# Nanobody substitutions at the GroES interface

The target was co-chaperonin GroES from an uncultured virus: MADAKLDFQPYGGWVILPNPAAKKRESGIILEDDVANKLRTNVLEVLAVGPDCRQTQVGDTVMVDPSSEAMIVHINEVSYLFVNEFQILGKF

The starting nanobody, numbered sequentially: QVQLVQSGGGLVQAGGSLRLSCAASVRLPSYWILGWYRQAPGKQRELVADIDSAGGANYADSGKGRFTISRDNAKNTVYLQMNRLKPEDTAVYYCHAVNVLDYGDQAWGQGTQVTVSS

Predicted starting complex, target first:
Amino acid sequence: MADAKLDFQPYGGWVILPNPAAKKRESGIILEDDVANKLRTNVLEVLAVGPDCRQTQVGDTVMVDPSSEAMIVHINEVSYLFVNEFQILGKF
Amino acid sequence: QVQLVQSGGGLVQAGGSLRLSCAASVRLPSYWILGWYRQAPGKQRELVADIDSAGGANYADSGKGRFTISRDNAKNTVYLQMNRLKPEDTAVYYCHAVNVLDYGDQAWGQGTQVTVSS
């Protein structure tokens, strides 16, 4: 049951992604172990896209630049990552 | 490399309060999570609280209702206000920061002793 259907429509070229840290907080903290494992958390499924997105659509699995200027946004007490499409390196 | 410098802590009587501070050496992007962990002698390090840049805080049960985490994004600083302290809160407290898009990109503070006497 992670997320309910997102009822938020981003504008412009914004892309909404799940926050990788949200599941860890929900399942209890194992942060020290995951940090030691150096898990790659920048491969994520697209939840919503703005109307200016040209190459990204809902359901894509994308790789995000981990140095990007993403934003954490809370919608209905669920945390998400907002990135612009240009911060996406590619999709699978 | 992010460096975290802690301040605060010390000896306090049960029922007292302390405020811990931790400043990052550089501006942290908004998607980094800041937090506090603690480790009592003979025990594993455990989460106390963490907070994201939007103010979303998560608290461990042991300090819920007594501890408040807050963050000043302009100063790259996270705080832990600890009220109604108990002897079982005695531990070394560690500040932590992590990039949610790359967990290998993280930092720990040097640790601050908190001792609560009865």
């Amino acid at each position: 049951m992670a997320d309910a259907k997102l009822d938020f429509q981003p504008y412009g070229g914004w892309v909404i992604l799940p926050n990788p840290a949200a599941k860890k907080r929900e399942s209890g903290i194992i942060l020290e172990d995951d940090v030691a494992n150096k898990l790659r958390t920048n491969v994520l499924e697209v939840l919503a896209v703005g109307p200016d997105c040209r190459q990204t659509q809902v359901g894509d699995t994308v790789m995000v630049d981990p140095s990007s200027e993403a934003m954490i946004v809370h919608i209905n007490e669920v945390s998400y990552l907002f990135v612009n499409e240009f911060q996406i390196l590619g999709k699978f | 490399q992010v460096q975290l410098v802690q301040s605060g802590g010390g000896l306090v009587q049960a029922g007292g309060s302390l405020r811990l501070s931790c400043a990052a050496s550089v501006r942290l992007p908004s998607y980094w999570i800041l937090g506090w962990y603690r480790q009592a002698p003979g025990k594993q390090r455990e989460l106390v609280a963490d907070i994201d840049s939007a103010g979303g805080a998560n608290y461990a049960d042991s300090g819920k209702g007594r501890f408040t985490i807050s963050r000043d994004n302009a100063k790259n600083t996270v705080y832990l206000q600890m009220n109604r302290l108990k002897p079982e809160d005695t531990a070394v407290y560690y500040c932590h920061a992590v990039n949610v898009l790359d967990y290998g990109d993280q930092a720990w503070g040097q640790g601050t002793q908190v001792t609560v006497s009865s």

All structures and effects described here were computed, with outcomes judged at the predicted interface, and none was measured.

## CDR3 and the surface around target Thr41

Trial 1 made Val100→Ser + Leu101→Asp in the binder. Both original residues hydrogen-bonded through their backbones to target Thr41 and packed against Leu81, and Leu101 also touched target Asn42 and Pro66. The pair was computed to be strongly unfavorable, leaving no reliable pose. Polar and charged side chains probably suit this largely nonpolar patch poorly.

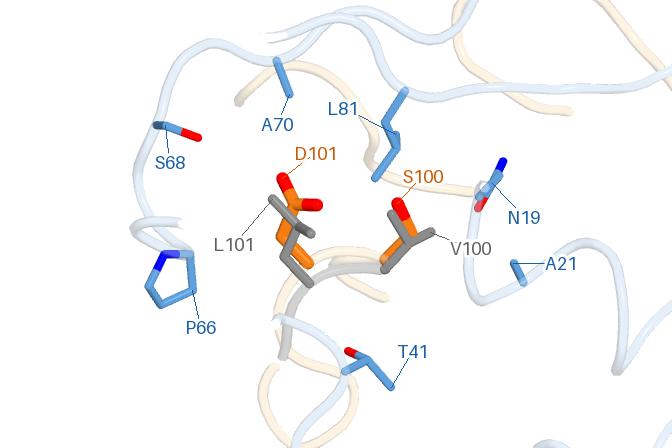
Val100→Ser + Leu101→Asp laid onto the earlier pose near target Thr41, Pro66 and Leu81, with old side chains gray, new ones orange and target residues blue. In every panel, a dashed line is a polar contact in that particular model; some don't hold up in repeat predictions, and the text doesn't count them.

Trial 2 combined Gly56→Asp + Val100→Ala. Gly56, in CDR2, only grazed target His74, while Val100 lay against target Leu81. Predicted binding improved, and this became the working design. Asp56 hydrogen-bonded to target His74 and, through its backbone, to Arg25. Ala100 kept the Thr41 bond and settled against target Pro20 and Ala21. Either the new polar contacts or the smaller side chain could account for the gain.

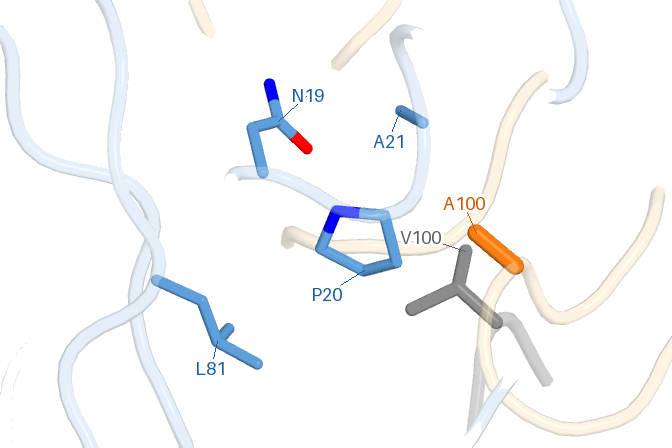
Val100→Ala beside target Pro20, Ala21 and Leu81.

## The loops facing target Pro66 to Ile72

Trial 3 made Arg27→Gly + Tyr31→Asp in CDR1. Arg27 was only loosely in touch with target Glu69, whereas Tyr31 hydrogen-bonded to the backbone of target Pro66 and Ser68 and packed against Ala70, Ile72 and Leu81. Predicted binding was reduced. Gly27 had no stable contact, and Asp31 only brushed the surface. Removing a positive charge and adding a negative one near target Glu69 may have been the problem.

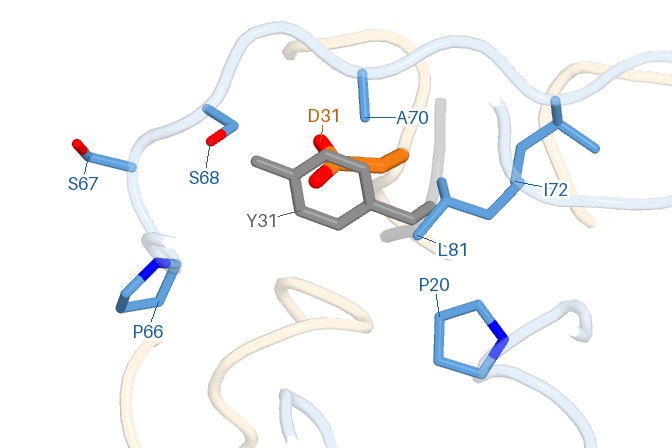
Tyr31→Asp near target Pro66, Ser68, Ala70 and Ile72.

Trial 4 tested Asn99→Phe, replacing a CDR3 residue that hydrogen-bonded to the backbone of target Pro66. Predicted binding fell sharply, and the complex could not be modelled with confidence. A phenyl ring cannot donate that bond and may also be too bulky here.

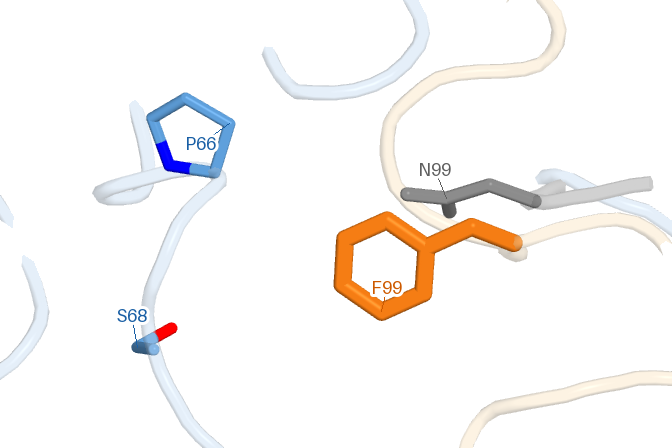
Asn99→Phe beside target Pro66 and Ser68.

In trial 5, Ser53→Arg changed a CDR2 residue that made only glancing contact with target Ile72. The substitution was computed to be unfavorable. Arg53 found no consistent partner, and the contacts do not explain the loss.

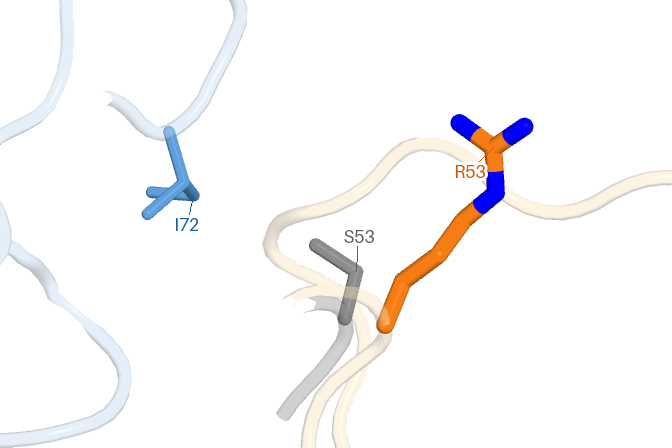
Ser53→Arg near target Ile72.

Trial 6 tried Ala100→Ile, where alanine packed against target Pro20 and Ala21 and bonded through its backbone to Thr41. Predicted binding was essentially unchanged, and alanine stayed. Ile100 made the same contacts. Elsewhere, binder Asp52 regained its hydrogen bond to target His74 while binder Ser30 lost one to the Ile72 backbone, so gains and losses may have cancelled.

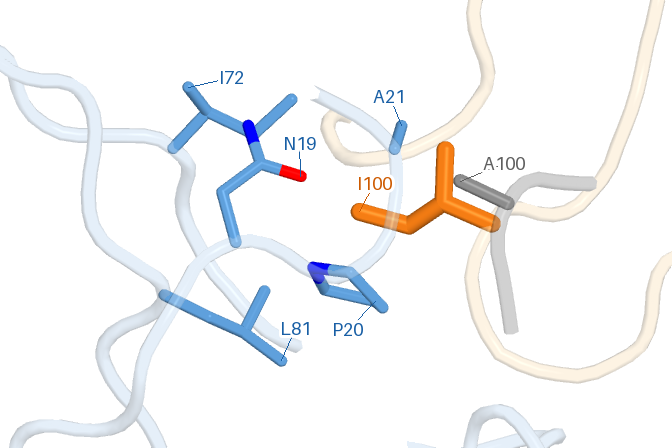
Ala100→Ile near target Pro20, Ala21 and Leu81.

Trial 7 paired Tyr31→Trp + Asp56→Pro. Tyr31 was bonded to the backbone of target Pro66 and Ser68, and Asp56 to target His74 and Arg25. The result was a large reduction in predicted binding. Trp31 packed along target Ser68 to Ile72 without tyrosine's hydrogen bonds, and Pro56 kept the Arg25 backbone bond but lost His74. Giving up polar contacts at both sites is a plausible cause, though proline could also strain CDR2.

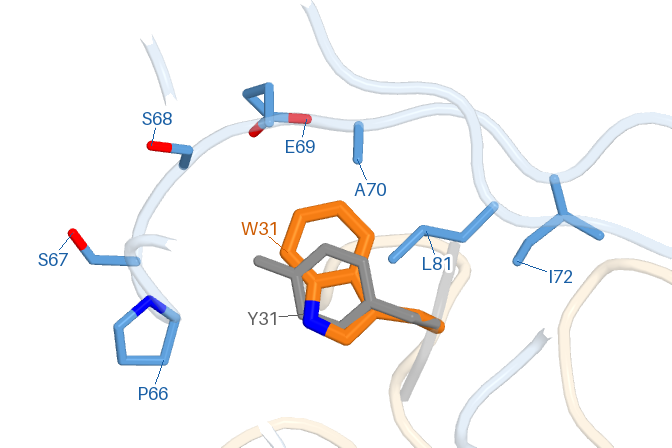
Tyr31→Trp beside target Ser68, Glu69, Ala70 and Ile72.

## Around target Lys24 and Arg25

Trial 8 made Ile33→Leu + Tyr103→Phe. Ile33 rested on target Ala21 and Lys24. Tyr103 hydrogen-bonded to the backbone of target Lys24 and packed against Lys24, Leu31 and Thr41. The pair was computed to be favorable and joined the working design. Leu33 kept the same partners, while Phe103 lay among target Lys23, Lys24, Ala36, Leu39 and Thr41. Without its hydroxyl, the ring may sit better among these aliphatic groups, though its effect was not separated from leucine's.

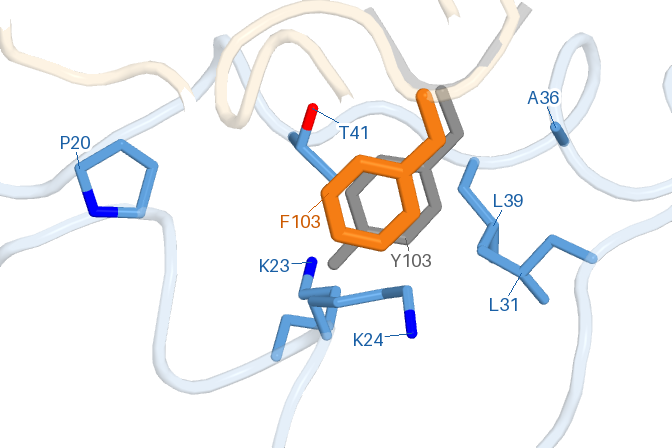
Tyr103→Phe among target Lys23, Lys24, Ala36, Leu39 and Thr41.

Trial 9 introduced Asp50→Ser + Asp102→Glu. Asp50 formed a salt bridge with target Arg25, and the Asp102 backbone bonded to target Thr41. Predicted binding was reduced. Ser50 reached only the backbone of Arg25, while Glu102 kept its Thr41 bond and added packing against target Pro66. The missing salt bridge is a likely cause, although Glu102 may have contributed.

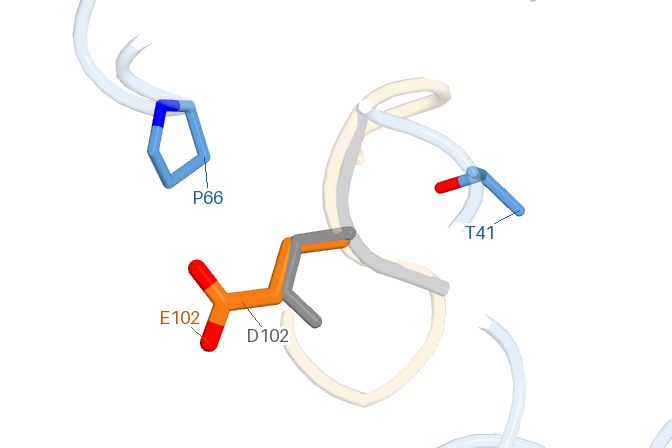
Asp102→Glu near target Thr41 and Pro66.

Trial 10 made Asp52→Thr + Asn99→Tyr. Asp52 lightly touched target Asn19, Arg25, Ile72 and Ser79, and Asn99 held its bond to the target Pro66 backbone. This combination was computed to be highly unfavorable, with no dependable pose. Since phenylalanine alone had the same effect at position 99, an aromatic ring there may be enough to explain it.

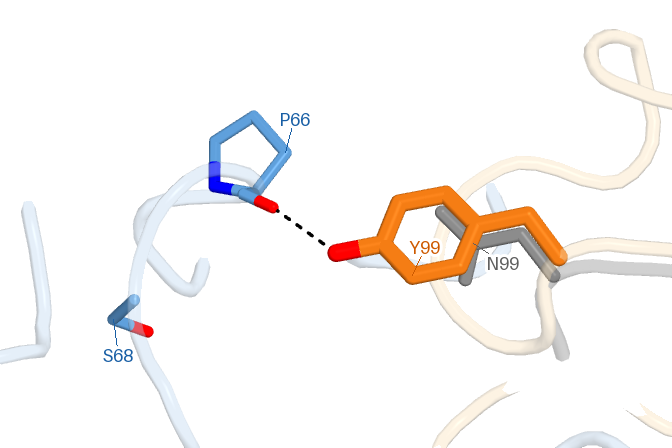
Asn99→Tyr beside target Pro66 and Ser68.

Trial 11 tested Leu33→Val + Leu101→Ile. Leu33 contacted target Ala21 and Lys24, while Leu101 packed against target Pro20, Asn42, Pro66 and Leu81. Predicted binding declined. Val33 touched target Arg25 instead, and Ile101 no longer reached Leu81. Both replacements branch at the beta carbon, which suggests that shape matters as well as hydrophobicity at one or both sites.

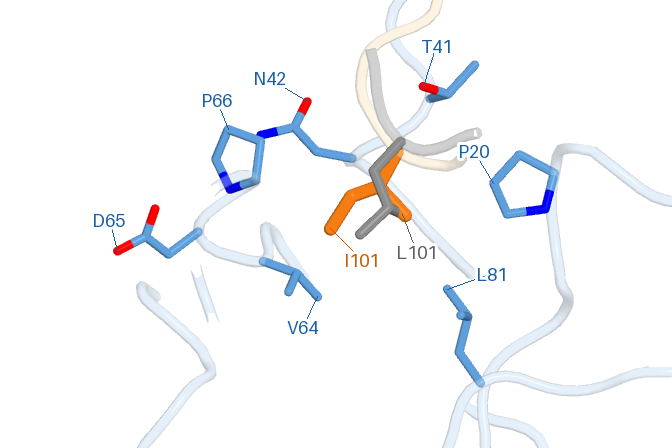
Leu101→Ile among target Pro20, Asn42, Pro66 and Leu81.

## Contacts across CDR1, CDR2 and CDR3

In trial 12, Pro29→Ser altered a CDR1 residue that skimmed target Ser68. There was no appreciable change in predicted binding, so proline was kept. Ser29 did hydrogen-bond to the backbone of target Ser68, but such a bond may gain little if it merely replaces one to water.

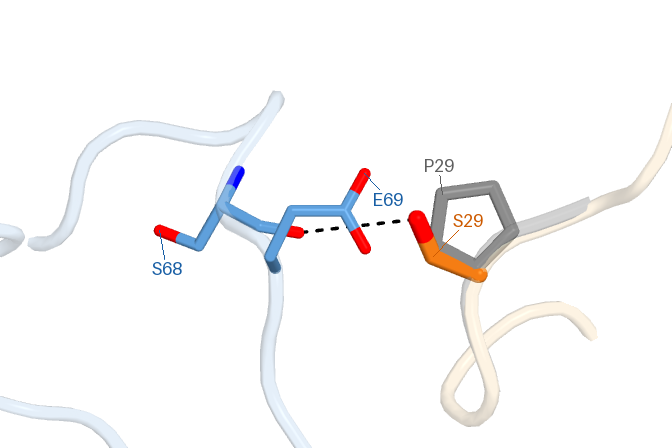
Pro29→Ser near target Ser68 and Glu69.

Trial 13 combined Asp50→Arg + Ala57→Pro. Asp50 was salt-bridged to target Arg25, which Ala57 only just reached. Predicted binding was greatly reduced. The binder shifted its pose, leaving Arg50 grazing target Leu31 and Pro57 without a lasting contact, and binder Asp56 lost its backbone bond to Arg25. Repulsion between the two arginines is a likely reason, possibly compounded by proline constraining the backbone.

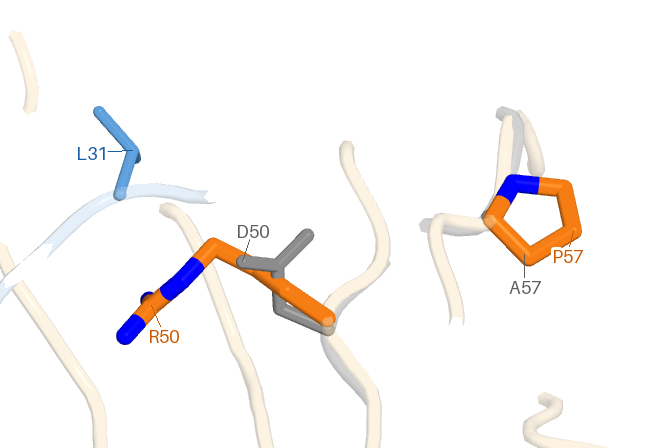
Asp50→Arg + Ala57→Pro near target Leu31, with the old binder laid onto the new pose.

Trial 14 revisited Ala100→Ile, now alongside Leu33 and Phe103. Here alanine touched target Pro20 and kept its backbone bond to Thr41. The substitution was computed to be unfavorable. Ile100 added contact with target Ala21, but binder Ser30 lost its bonds to the backbone of target Ala70 and Ile72, and binder Tyr31 left Leu81. The extra bulk may nudge CDR1 aside, at a cost that depends on the surrounding residues, given the neutral result in trial 6.

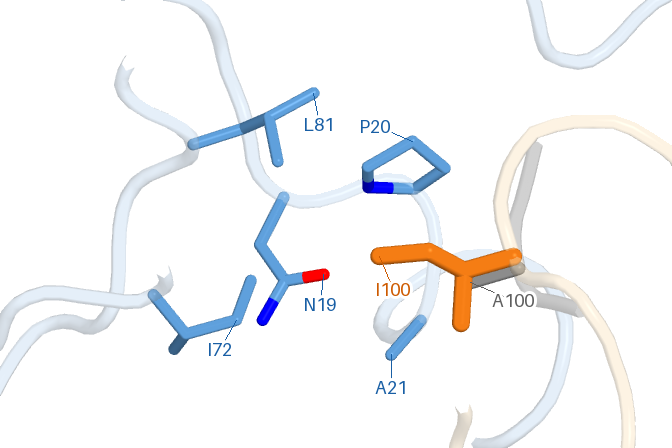
Ala100→Ile near target Pro20, Ala21, Ile72 and Leu81.

Trial 15 made Tyr31→Asn alone. Tyrosine was bonded to the backbone of target Pro66 and Ser68 and packed against Ser68, Ala70, Ile72 and Leu81. Predicted binding improved, and Asn31 entered the working design. It hydrogen-bonded to the backbone of target Ala70 through both its side chain and its main chain. Binder Arg27 formed a salt bridge with target Glu69, which binder Pro29 and Ser30 also engaged, while binder Leu33 left target Ala21 and Lys24. A small neutral amide probably lets CDR1 lie closer to this stretch. Tryptophan is much bulkier, and aspartate is charged and lacks the amide's hydrogen-bond donor.

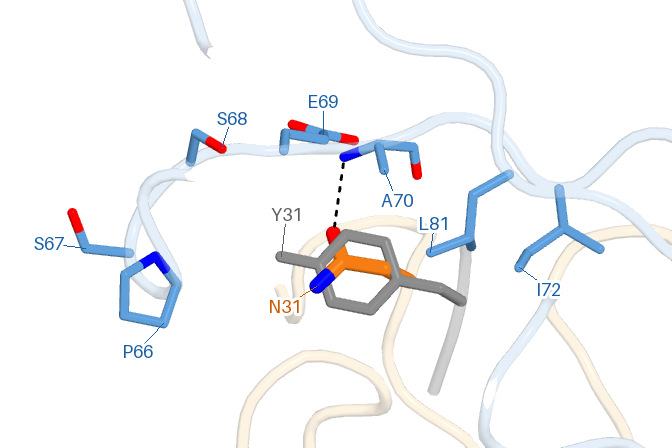
Tyr31→Asn beside target Ser68, Glu69, Ala70 and Ile72.

Trial 16 paired Ala100→Ile + Asp102→Glu, at two residues whose backbones bonded to target Thr41. Predicted binding dropped. Both bonds survived and Ile100 touched target Pro20, but target Arg25 lost its salt bridge to binder Asp52, its backbone bond to binder Asn58 and its packing with binder Leu33. Larger CDR3 side chains may have disturbed the fit around that arginine.

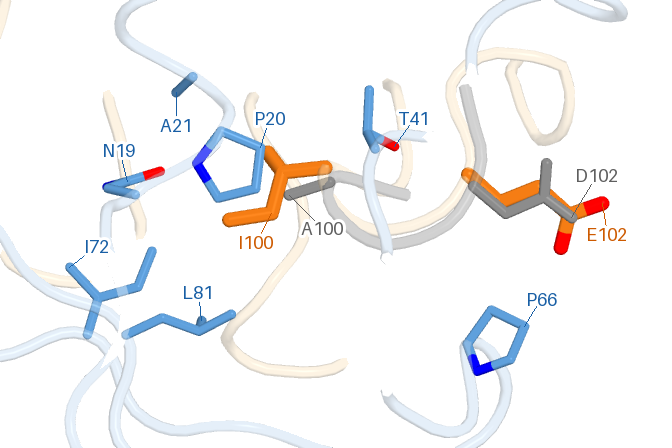
Ala100→Ile + Asp102→Glu near target Pro20, Thr41 and Pro66.

Trial 17 made Leu33→Ile + Phe103→Leu. Leu33 now lay against target Arg25, and Phe103 covered target Pro20, Ala21, Lys24 and Thr41. The pair was computed to be strongly unfavorable. Ile33 still touched Arg25, but Leu103 reached only Lys24 and Thr41. Binder Ser30 also lost side-chain contact with target Glu69, and binder Leu101 with target Val64. Leucine probably covers less of this surface than a ring, although Ile33 may share the blame.

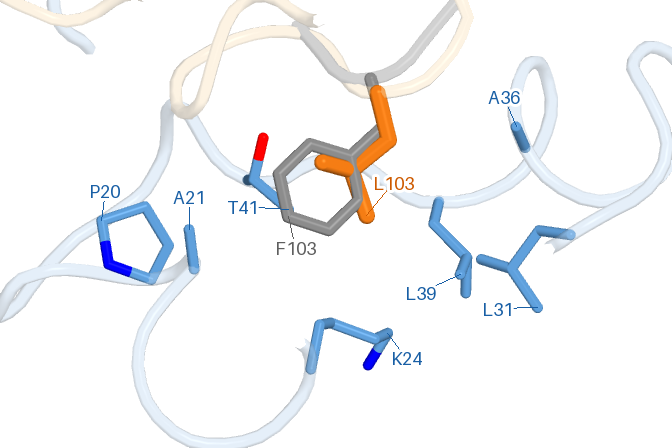
Phe103→Leu near target Pro20, Ala21, Lys24 and Thr41.

## What the predictions favor at this interface

The best design overall came from trial 15 and carried Tyr31→Asn + Ile33→Leu + Gly56→Asp + Val100→Ala + Tyr103→Phe. Its interface was modelled with confidence, and its predicted binding was greatly improved over the start.

Its sequence: QVQLVQSGGGLVQAGGSLRLSCAASVRLPSNWLLGWYRQAPGKQRELVADIDSAGDANYADSGKGRFTISRDNAKNTVYLQMNRLKPEDTAVYYCHAVNALDFGDQAWGQGTQVTVSS

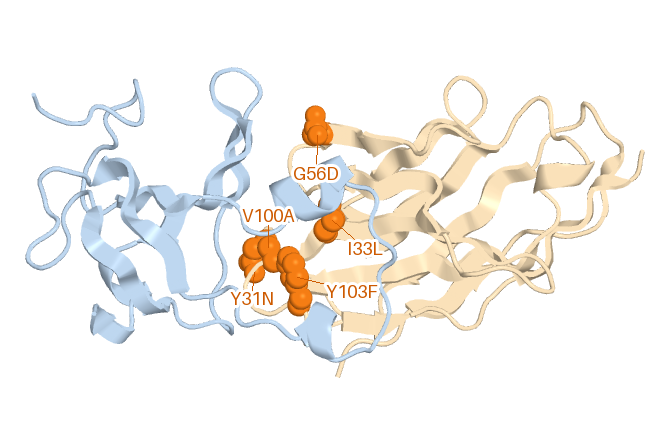
The final complex, with the target pale blue, the binder pale orange and the side chains that differ from the start as orange spheres.

In CDR3, the predictions favor a backbone at positions 100 to 102 that hydrogen-bonds to target Thr41, with small Ala100 and with Leu101 packed against target Val64, Pro66 and Leu81. Asn99 supplies a compact donor for the target Pro66 backbone, and Phe103 lays a nonpolar ring across target Pro20, Ala21, Lys24 and Thr41.

Around target Arg25, they favor acidic side chains. Binder Asp50, Asp52 and Asp56 formed salt bridges with it in the final model, Leu33 packed against it, and Asp52 and Asp56 also contacted target His74. In CDR1, they favor small, neutral Asn31 against the target Ala70 backbone, with Arg27 and Ser30 engaging target Glu69.

The clearest things to avoid are an aromatic ring at binder position 99, arginine at 53 and extra bulk at 100. On evidence from paired substitutions only, the predictions also disfavor polar replacements at 100 and 101, beta-branched residues at 33 and 101, proline at 56 or 57, glutamate at 102, and losing the acid at 50 or the ring at 103.